The binder covered a broad surface of the ChsH2 rubredoxin-like zinc ribbon domain-containing protein from Devosia: an extended strand near the N terminus, the helix following it, and a neighboring sheet with its loops.

Target sequence: MKRQLTLEYAFEFGALEPYYSAVARGVALASVCEQCGYAAFPARILCPKCASSYVKWKPLLGRAQIVHRTTGAKHEFALVRFDGADTQTVVRLHTIPPHASHGWLIVPRDDLIGLWLGAAASDAGKED

Starting minibinder, 72 residues: GLERELLELLEEYALEPSKAEWDPETRRGRVVYRFAGEEYVIRAKASSRRIAELAADMVMQDIAEEILRERQ

Modelled complex:
């Protein structure tokens, strides 16, 4: 059975543009709720805790604690919490030793889509 | 609550894009995912390919989490 779900987004002036631009450069830019202080990474325009839409930006170090890891068909995945954020998220792992307790946000390469952690802060994200 | 959906996302399916296209003239990206036996096509218009693909992946993760939540 096949289903096609189509969503179209315009990001030219979107509230999340600072977040996407920062992550594309390897910067873990969190949103912090001005009402309650809840810090989210990935960033959220609507506070997950109190529903306020009033947020400010905070760059994090880019280190994340690995809570759980698993192996997918092609890549290893992990549930992580970025240092300085109150949220958890799923990321992909690039060459992180099996006993490591943390990883660092890296800049996606041409064939890498989404959020990735590496064993150290990477210089691999140079533009093509 | 949210931890359970995220752990199920990890185990049910690694959200691996099966195809990704970018049209620099229209600034439109198109990323295809397979999740839970279905095919999802996410289109994004953005200032760059990298941004479009990051946004598509974030949207797909949100869709997958909502689907998993609705199954509960």
């Amino acid at each position: 059975m096949k289903r096609q779900l189509t969503l179209e987004y315009a990001f030219e002036f979107g509230a999340l543009e600072p977040y996407y631009s920062a992550v594309a450069r390897g910067v873990a830019l969190a949103s912090v709720c001005e009402q309650c202080g809840y810090a989210a990474f990935p960033a959220r325009i609507l506070c997950p805790k109190c529903a306020s839409s009033y947020v400010k930006w905070k760059p994090l170090l880019g280190r994340a604690q690995i809570v759980h890891r698993t192996t997918g068909a092609k890549h290893e995945f992990a549930l992580v919490r970025f240092d300085g954020a109150d949220t958890q998220t799923v990321v992909r792992l690039h060459t992180i030793p099996p006993h490591a307790s943390h990883g660092w946000l890296i800049v996606p390469r041409d064939d890498l889509i989404g959020l990735w952690l590496g064993a150290a802060a990477s210089d691999a994200g140079k533009e093509d | 609550g949210l931890e359970r959906e995220l752990l199920e996302l990890l185990e049910e399916y690694a959200l691996e894009p099966s195809k990704a296209e970018w049209d620099p003239e229209t600034r439109r990206g198109r990323v295809v995912y397979r999740f839970a036996g279905e095919e999802y096509v996410i289109r994004a218009k953005a200032s760059s390919r990298r941004i479009a693909e990051l946004a598509a992946d974030m949207v797909m993760q949100d869709i997958a989490e909502e689907i998993l939540r609705e199954r509960q």

All structures were computed, so every effect on binding is a prediction rather than a measurement. Each candidate added binder mutations to the incumbent, the best design so far, and was compared with it.

The first candidate, p.Lys45Arg/p.Val59Ala, was predicted to leave the stability of the complex about unchanged. Arginine preserved lysine's salt bridge to target Glu12 and its backbone hydrogen bonds, while the smaller alanine still reached target Tyr9. The starting design remained the incumbent.

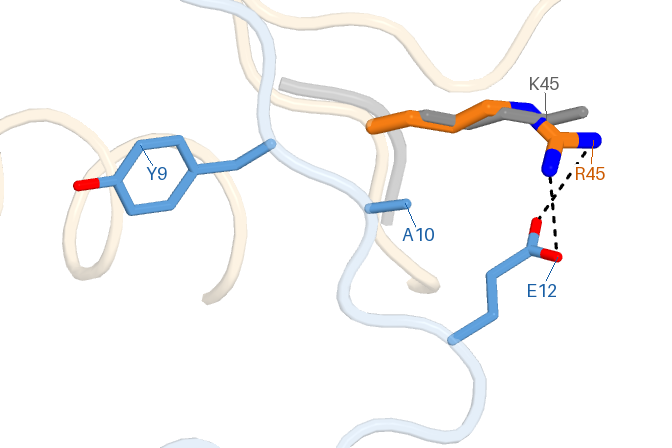
The p.Lys45Arg site beside target Tyr9, Ala10 and Glu12, with the old side chain gray, the new one orange and target residues blue. Here and below, any dashes link polar atoms that lie close in one sampled model; a bond that most other predictions lack is treated as absent in the text.

The combination p.Arg28Phe/p.Ala44Leu/p.Ala55Leu was predicted to destabilize the complex greatly. Uncharged phenylalanine gave up the salt bridge to target Glu8, and binder position 44 lost its packing against target Phe11. Binder Leu55 still met target Phe11 and Tyr20, though the larger side chains may have crowded this spot.

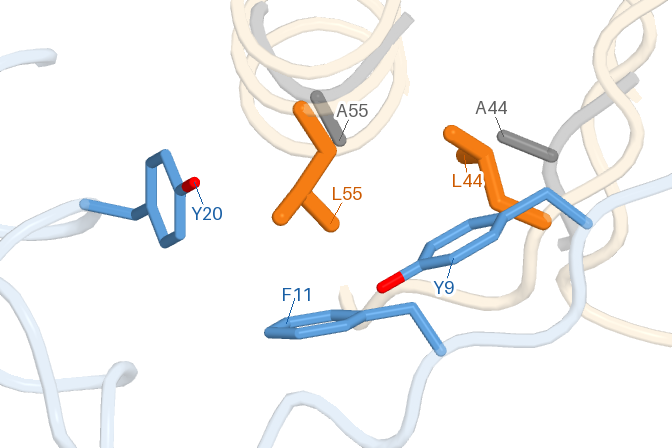
The p.Ala55Leu and p.Ala44Leu sites with target Tyr9, Phe11 and Tyr20.

For p.Glu16Tyr/p.Tyr33Trp, the prediction was a large destabilization. The glutamate had rested against target Lys74, His75 and Phe77 and hydrogen-bonded to the His75 backbone, whereas tyrosine found no lasting partner here. Binder Trp33 packed against target Ile113, evidently without compensating.

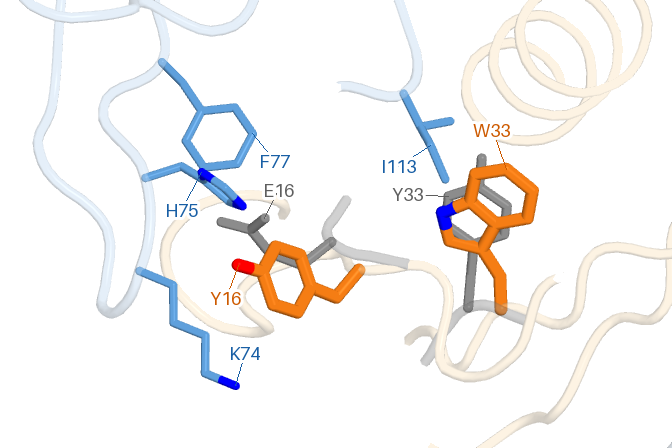
The p.Glu16Tyr and p.Tyr33Trp sites with target Lys74, His75, Phe77 and Ile113.

Next, p.Lys45Tyr/p.Asp57Met/p.Gln61Trp was predicted to destabilize the complex severely. The binder could not be placed reliably, so its new contacts were unknown. The mutations removed the charges that had paired with target Glu12 and Arg92, a plausible cause.

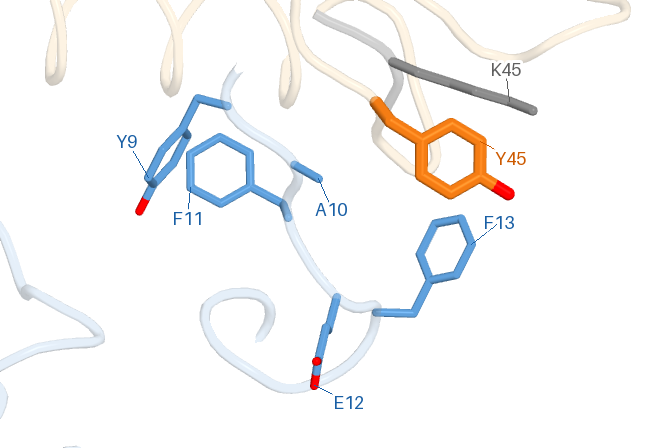
The p.Lys45Tyr site with target Tyr9, Phe11 and Glu12.

A large predicted destabilization also followed p.Lys45Arg/p.Ile51Leu. This time binder Arg45 lost the salt bridge and backbone pairing, while Leu51 in the binder's second helix traded target Ser21 for Phe13 and kept Tyr20. Since arginine had been tolerated earlier, the altered branching at position 51 was the likelier disturbance.

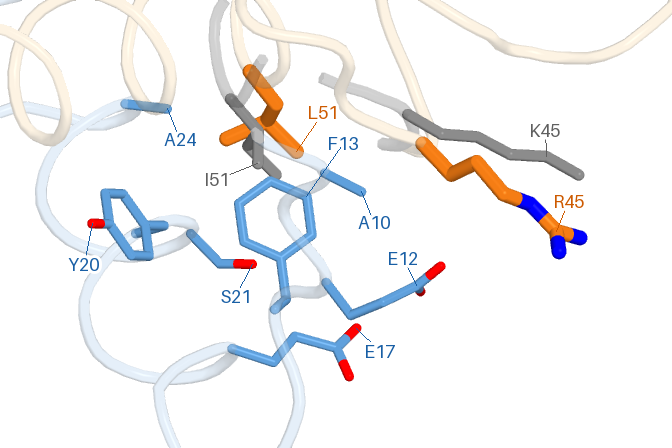
The p.Ile51Leu and p.Lys45Arg sites with target Glu12, Phe13, Tyr20 and Ser21.

The pair p.Leu15Glu/p.Glu38Leu was predicted to destabilize the complex sharply. Binder loop position 15 lost its backbone hydrogen bond to target Arg92, and adjacent Glu16 lost its hold on target Lys74 and the His75 backbone. Adjacent negative charges may have unsettled the loop. Binder position 38 remained peripheral.

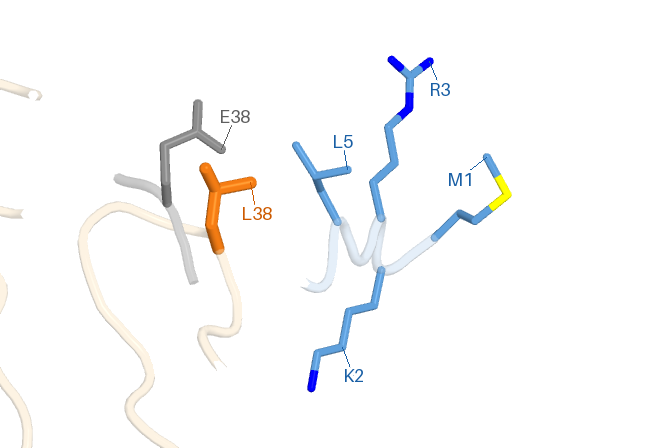
The p.Glu38Leu site with target Met1, Lys2, Arg3 and Leu5.

With p.Leu10Met/p.Ala20Ile, the complex was predicted to be much less stable. Methionine in the binder's first helix retained leucine's contacts with target Phe77 and Val90, and position 20 still only grazed target Ile113. Binder Glu16 again loosened, but the mutated sites offered little explanation.

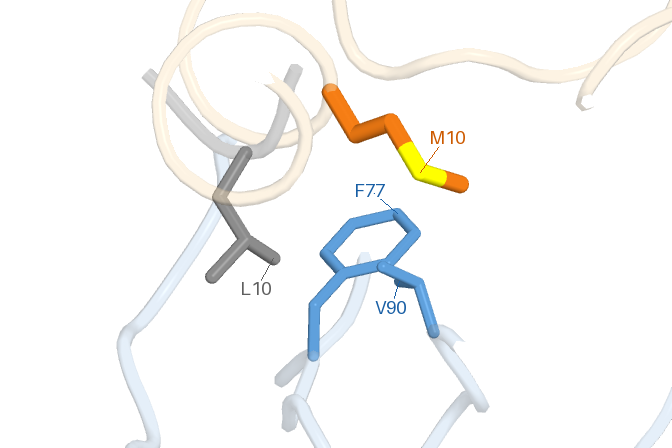
The p.Leu10Met site with target Phe77 and Val90, the old binder superimposed on the new pose.

The candidate p.Gly37His/p.Ala55Met/p.Met58Leu was predicted to destabilize the complex. Binder Met55 extended to target Glu12 and Phe13, Leu58 exchanged target Arg44 for Pro42, and His37 stayed clear of the target. Binder Leu10 meanwhile left target Val90, suggesting that added bulk disturbed the fit elsewhere.

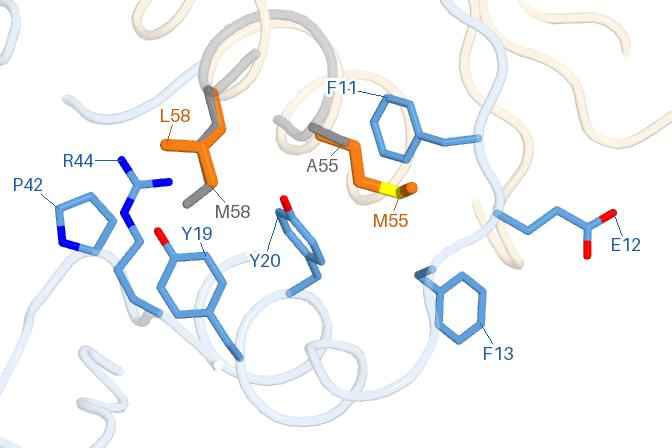
The p.Ala55Met and p.Met58Leu sites with target Phe11, Phe13, Tyr20, Pro42 and Arg44.

Substantial destabilization was predicted for p.Leu10Met/p.Arg50Ile/p.Glu53Leu. Isoleucine could not replace arginine's hydrogen bond to the backbone of target Pro108, although binder Leu53 still lay against target Ile113. The binder shifted, and its Met10 no longer reached target Phe77.

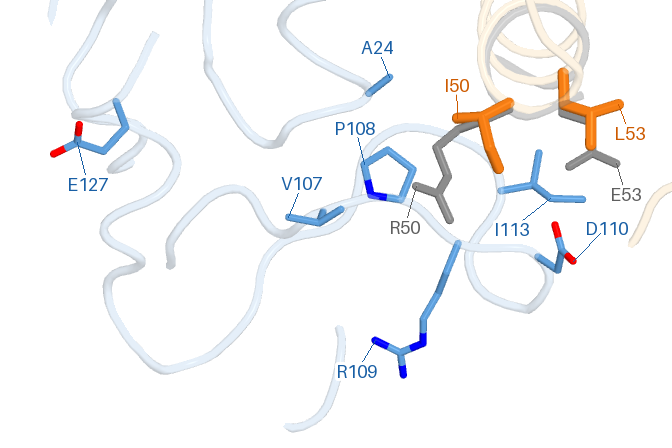
The p.Arg50Ile and p.Glu53Leu sites with target Ala24, Pro108, Arg109 and Ile113.

Likewise, p.Leu10Met/p.Tyr40Trp/p.Asp57His was predicted to destabilize the complex strongly. Histidine reduced the salt bridge with target Arg92 to a hydrogen bond, probably a poorer match for a positive charge. The binder moved, its Trp40 meeting target Leu7 instead of Leu5 and its Met10 losing target Phe77.

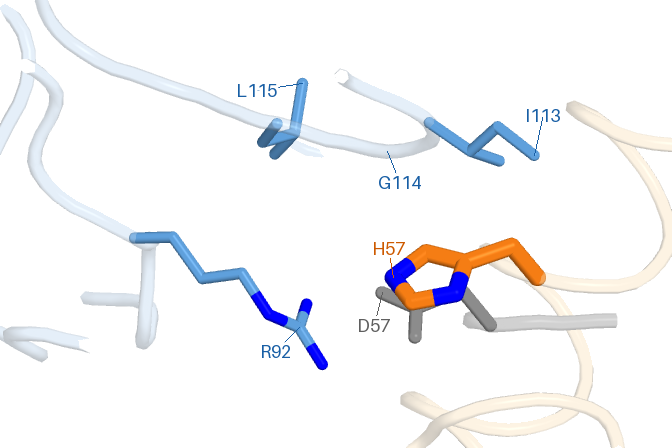
The p.Asp57His site with target Arg92, Ile113 and Gly114.

The set p.Glu11Ala/p.Leu15Phe/p.Met58Gln was predicted to stabilize the complex. Binder Phe15 kept the backbone hydrogen bond to target Arg92 and added packing against Arg92 and Phe77, aromatic rings being well suited to both partners. Binder Ala11 lightly brushed the target where glutamate had made no steady contact, and Gln58 moved from target Tyr20 and Arg44 to Pro42. Their individual contributions were unresolved, and all three entered the new incumbent.

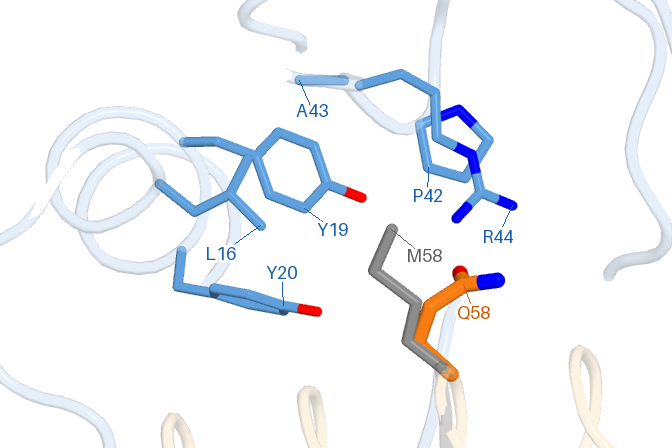
The p.Met58Gln site with target Tyr20, Pro42 and Arg44.

On that background, p.Leu7Asn/p.Arg43Tyr/p.Gln58Phe was predicted to destabilize the complex greatly. Binder Leu7 had nestled among target His68, Thr70, Phe77, Ala78 and Val90, and polar asparagine largely abandoned this patch, the likeliest cost. Binder Tyr43 maintained strand pairing, while Phe58 swapped target Pro42 for Tyr20 and Arg44.

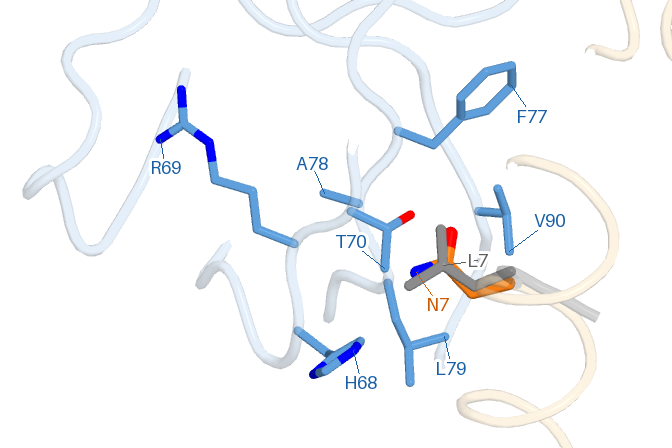
The p.Leu7Asn site with target His68, Thr70, Phe77, Ala78 and Val90.

The complex was predicted to lose stability with p.Trp22Phe/p.Glu53Val. Binder position 22 stayed off the interface and position 53 still touched target Ile113, so neither explained the result directly. Elsewhere, binder Phe15 stopped packing against target Arg92.

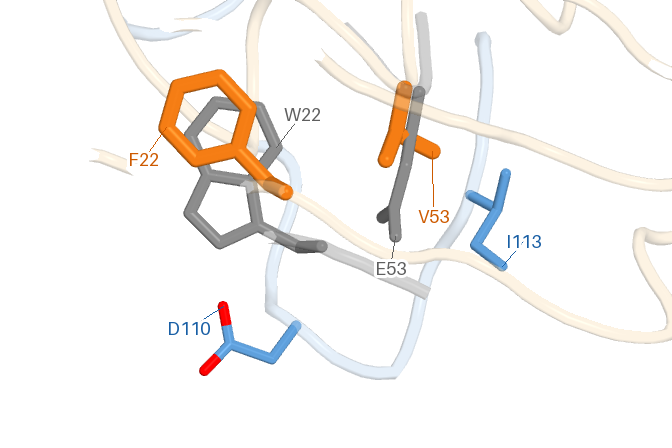
The p.Glu53Val and p.Trp22Phe sites with target Asp110 and Ile113.

Together, p.Ala14Leu/p.Arg34Phe/p.Ala55Glu were predicted to destabilize the complex considerably. Binder Leu14 and Phe34 found no stable partners. Glutamate lost alanine's packing against target Tyr20, and a charge probably fitted poorly beside the target's nonpolar Phe11 and Leu16.

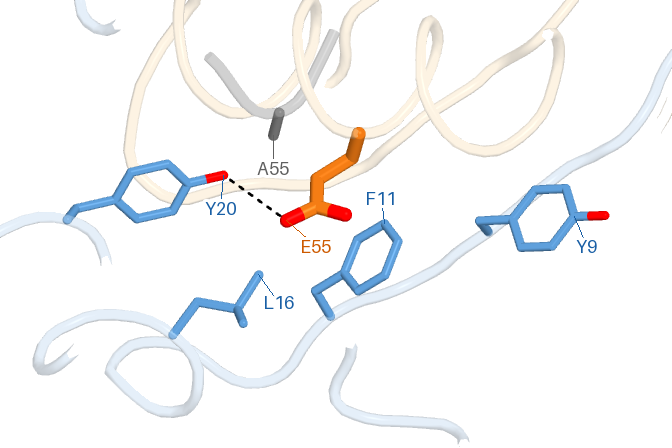
The p.Ala55Glu site with target Phe11, Leu16 and Tyr20.

The prediction for p.Phe15Leu/p.Glu16Pro/p.Arg50Ala was again a large destabilization. Binder Leu15 lost its grip on target Phe77 and Arg92, and Pro16 could not keep the salt bridge that glutamate made with target Arg92 in this incumbent. Alanine forfeited arginine's bonds to target Asp110 and the Pro108 backbone. Any of these losses could have contributed.

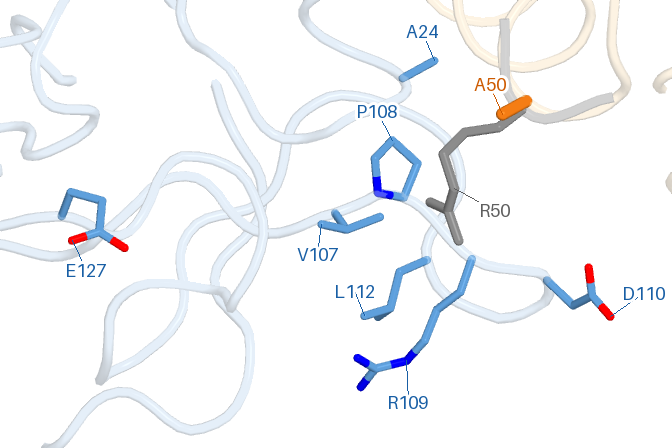
The p.Arg50Ala site with target Ala24, Val107, Pro108 and Asp110.

The pair p.Glu16Tyr/p.Asp62Tyr was predicted to stabilize the complex. Binder Tyr16 packed among target His75, Arg92, Ile113 and Trp116 and hydrogen-bonded to the backbone of target Asp111, Leu112 and Ile113, a setting suited to a ring with a polar tip. Binder Tyr62 surrendered the salt bridge to target Arg44, making Tyr16 the more plausible contributor. Its different behavior earlier might have reflected the absence of binder Phe15 or the presence of Trp33. Both mutations joined the incumbent.

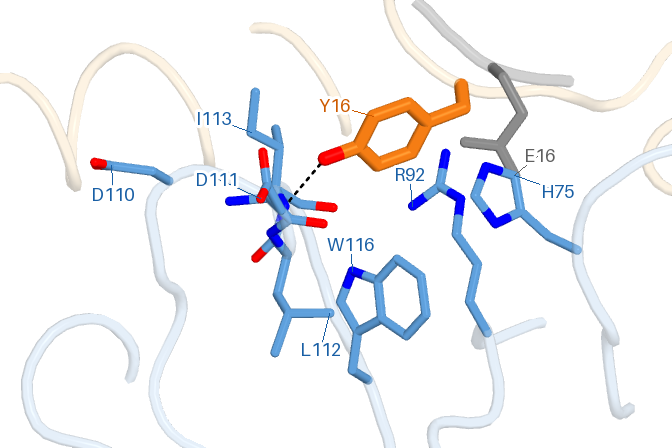
The p.Glu16Tyr site with target His75, Arg92, Asp111, Leu112, Ile113 and Trp116.

Adding p.Arg4Asn/p.Val59Phe/p.Gln61Ile was predicted to destabilize the complex. The shorter asparagine lost arginine's hydrogen bond and packing with target His68, and binder Ile61 made no lasting contact. Binder Phe59 reached target Leu7 as well as Tyr9, apparently too little to compensate.

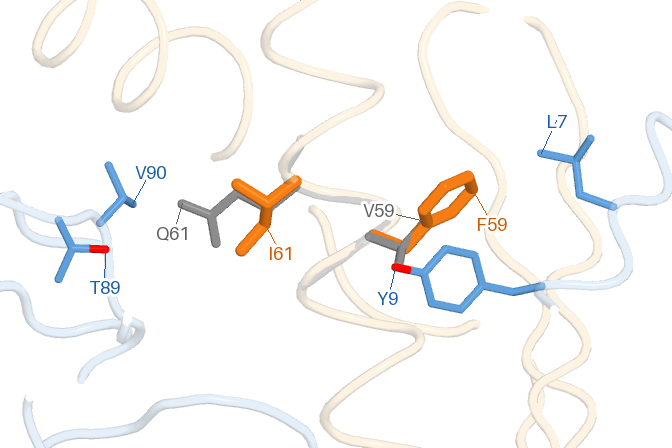
The p.Val59Phe and p.Gln61Ile sites with target Leu7, Tyr9, Thr89 and Val90.

A large destabilization was predicted for p.Tyr16Ala/p.Lys45Val/p.Glu53Val. Alanine vacated the tyrosine's pocket, merely skimming target His75, and binder Val45 lost the backbone pairing with target Tyr9. Binder Val53 stayed against target Ile113, while Arg50 lost its salt bridge to target Asp110. The result fitted an important role for Tyr16 without isolating it.

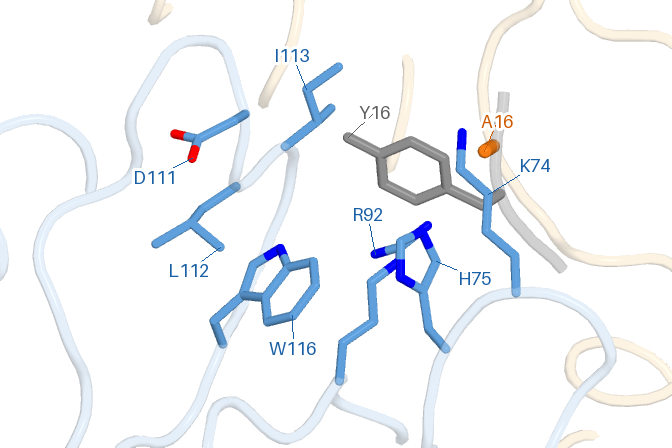
The p.Tyr16Ala site with target His75, Arg92, Ile113 and Trp116.

The best design overall carried p.Glu11Ala/p.Leu15Phe/p.Glu16Tyr/p.Met58Gln/p.Asp62Tyr. It was predicted to form a far more stable complex than the starting design, with a confidently modeled interface.

Final sequence: GLERELLELLAEYAFYPSKAEWDPETRRGRVVYRFAGEEYVIRAKASSRRIAELAADQVMQYIAEEILRERQ

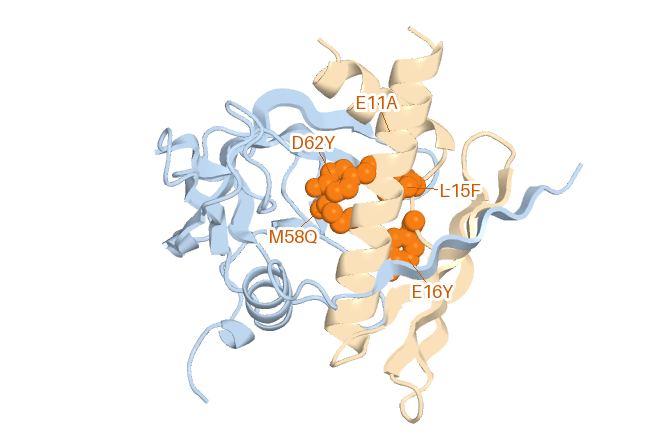
The whole final complex, with the target pale blue, the binder pale orange and side chains that differ from the start as orange spheres.

For this target, the predictions favored a binder strand pairing through positions 41, 43 and 45 with the target's Leu5, Leu7 and Tyr9. They favored leucines at binder positions 7 and 10 over target Phe77 and Val90, followed by an aromatic loop: Phe15 against target Phe77 and Arg92, and Tyr16 reaching the target backbone from Asp111 to Ile113. In the binder's second helix, Ile51, Leu54 and a small Ala55 covered target Tyr20. Useful polar partners appeared to be binder Arg4 for target His68, Arg28 for target Glu8, Arg50 for target Asp110 and Asp57 for target Arg92.

Because mutations always came in groups, the warnings were also inferences. The predictions disfavored bulk or charge at binder position 55, a polar residue at 7, methionine at 10, nonpolar replacements at 50 and 53, and loss of the negative charge facing target Arg92 from position 57.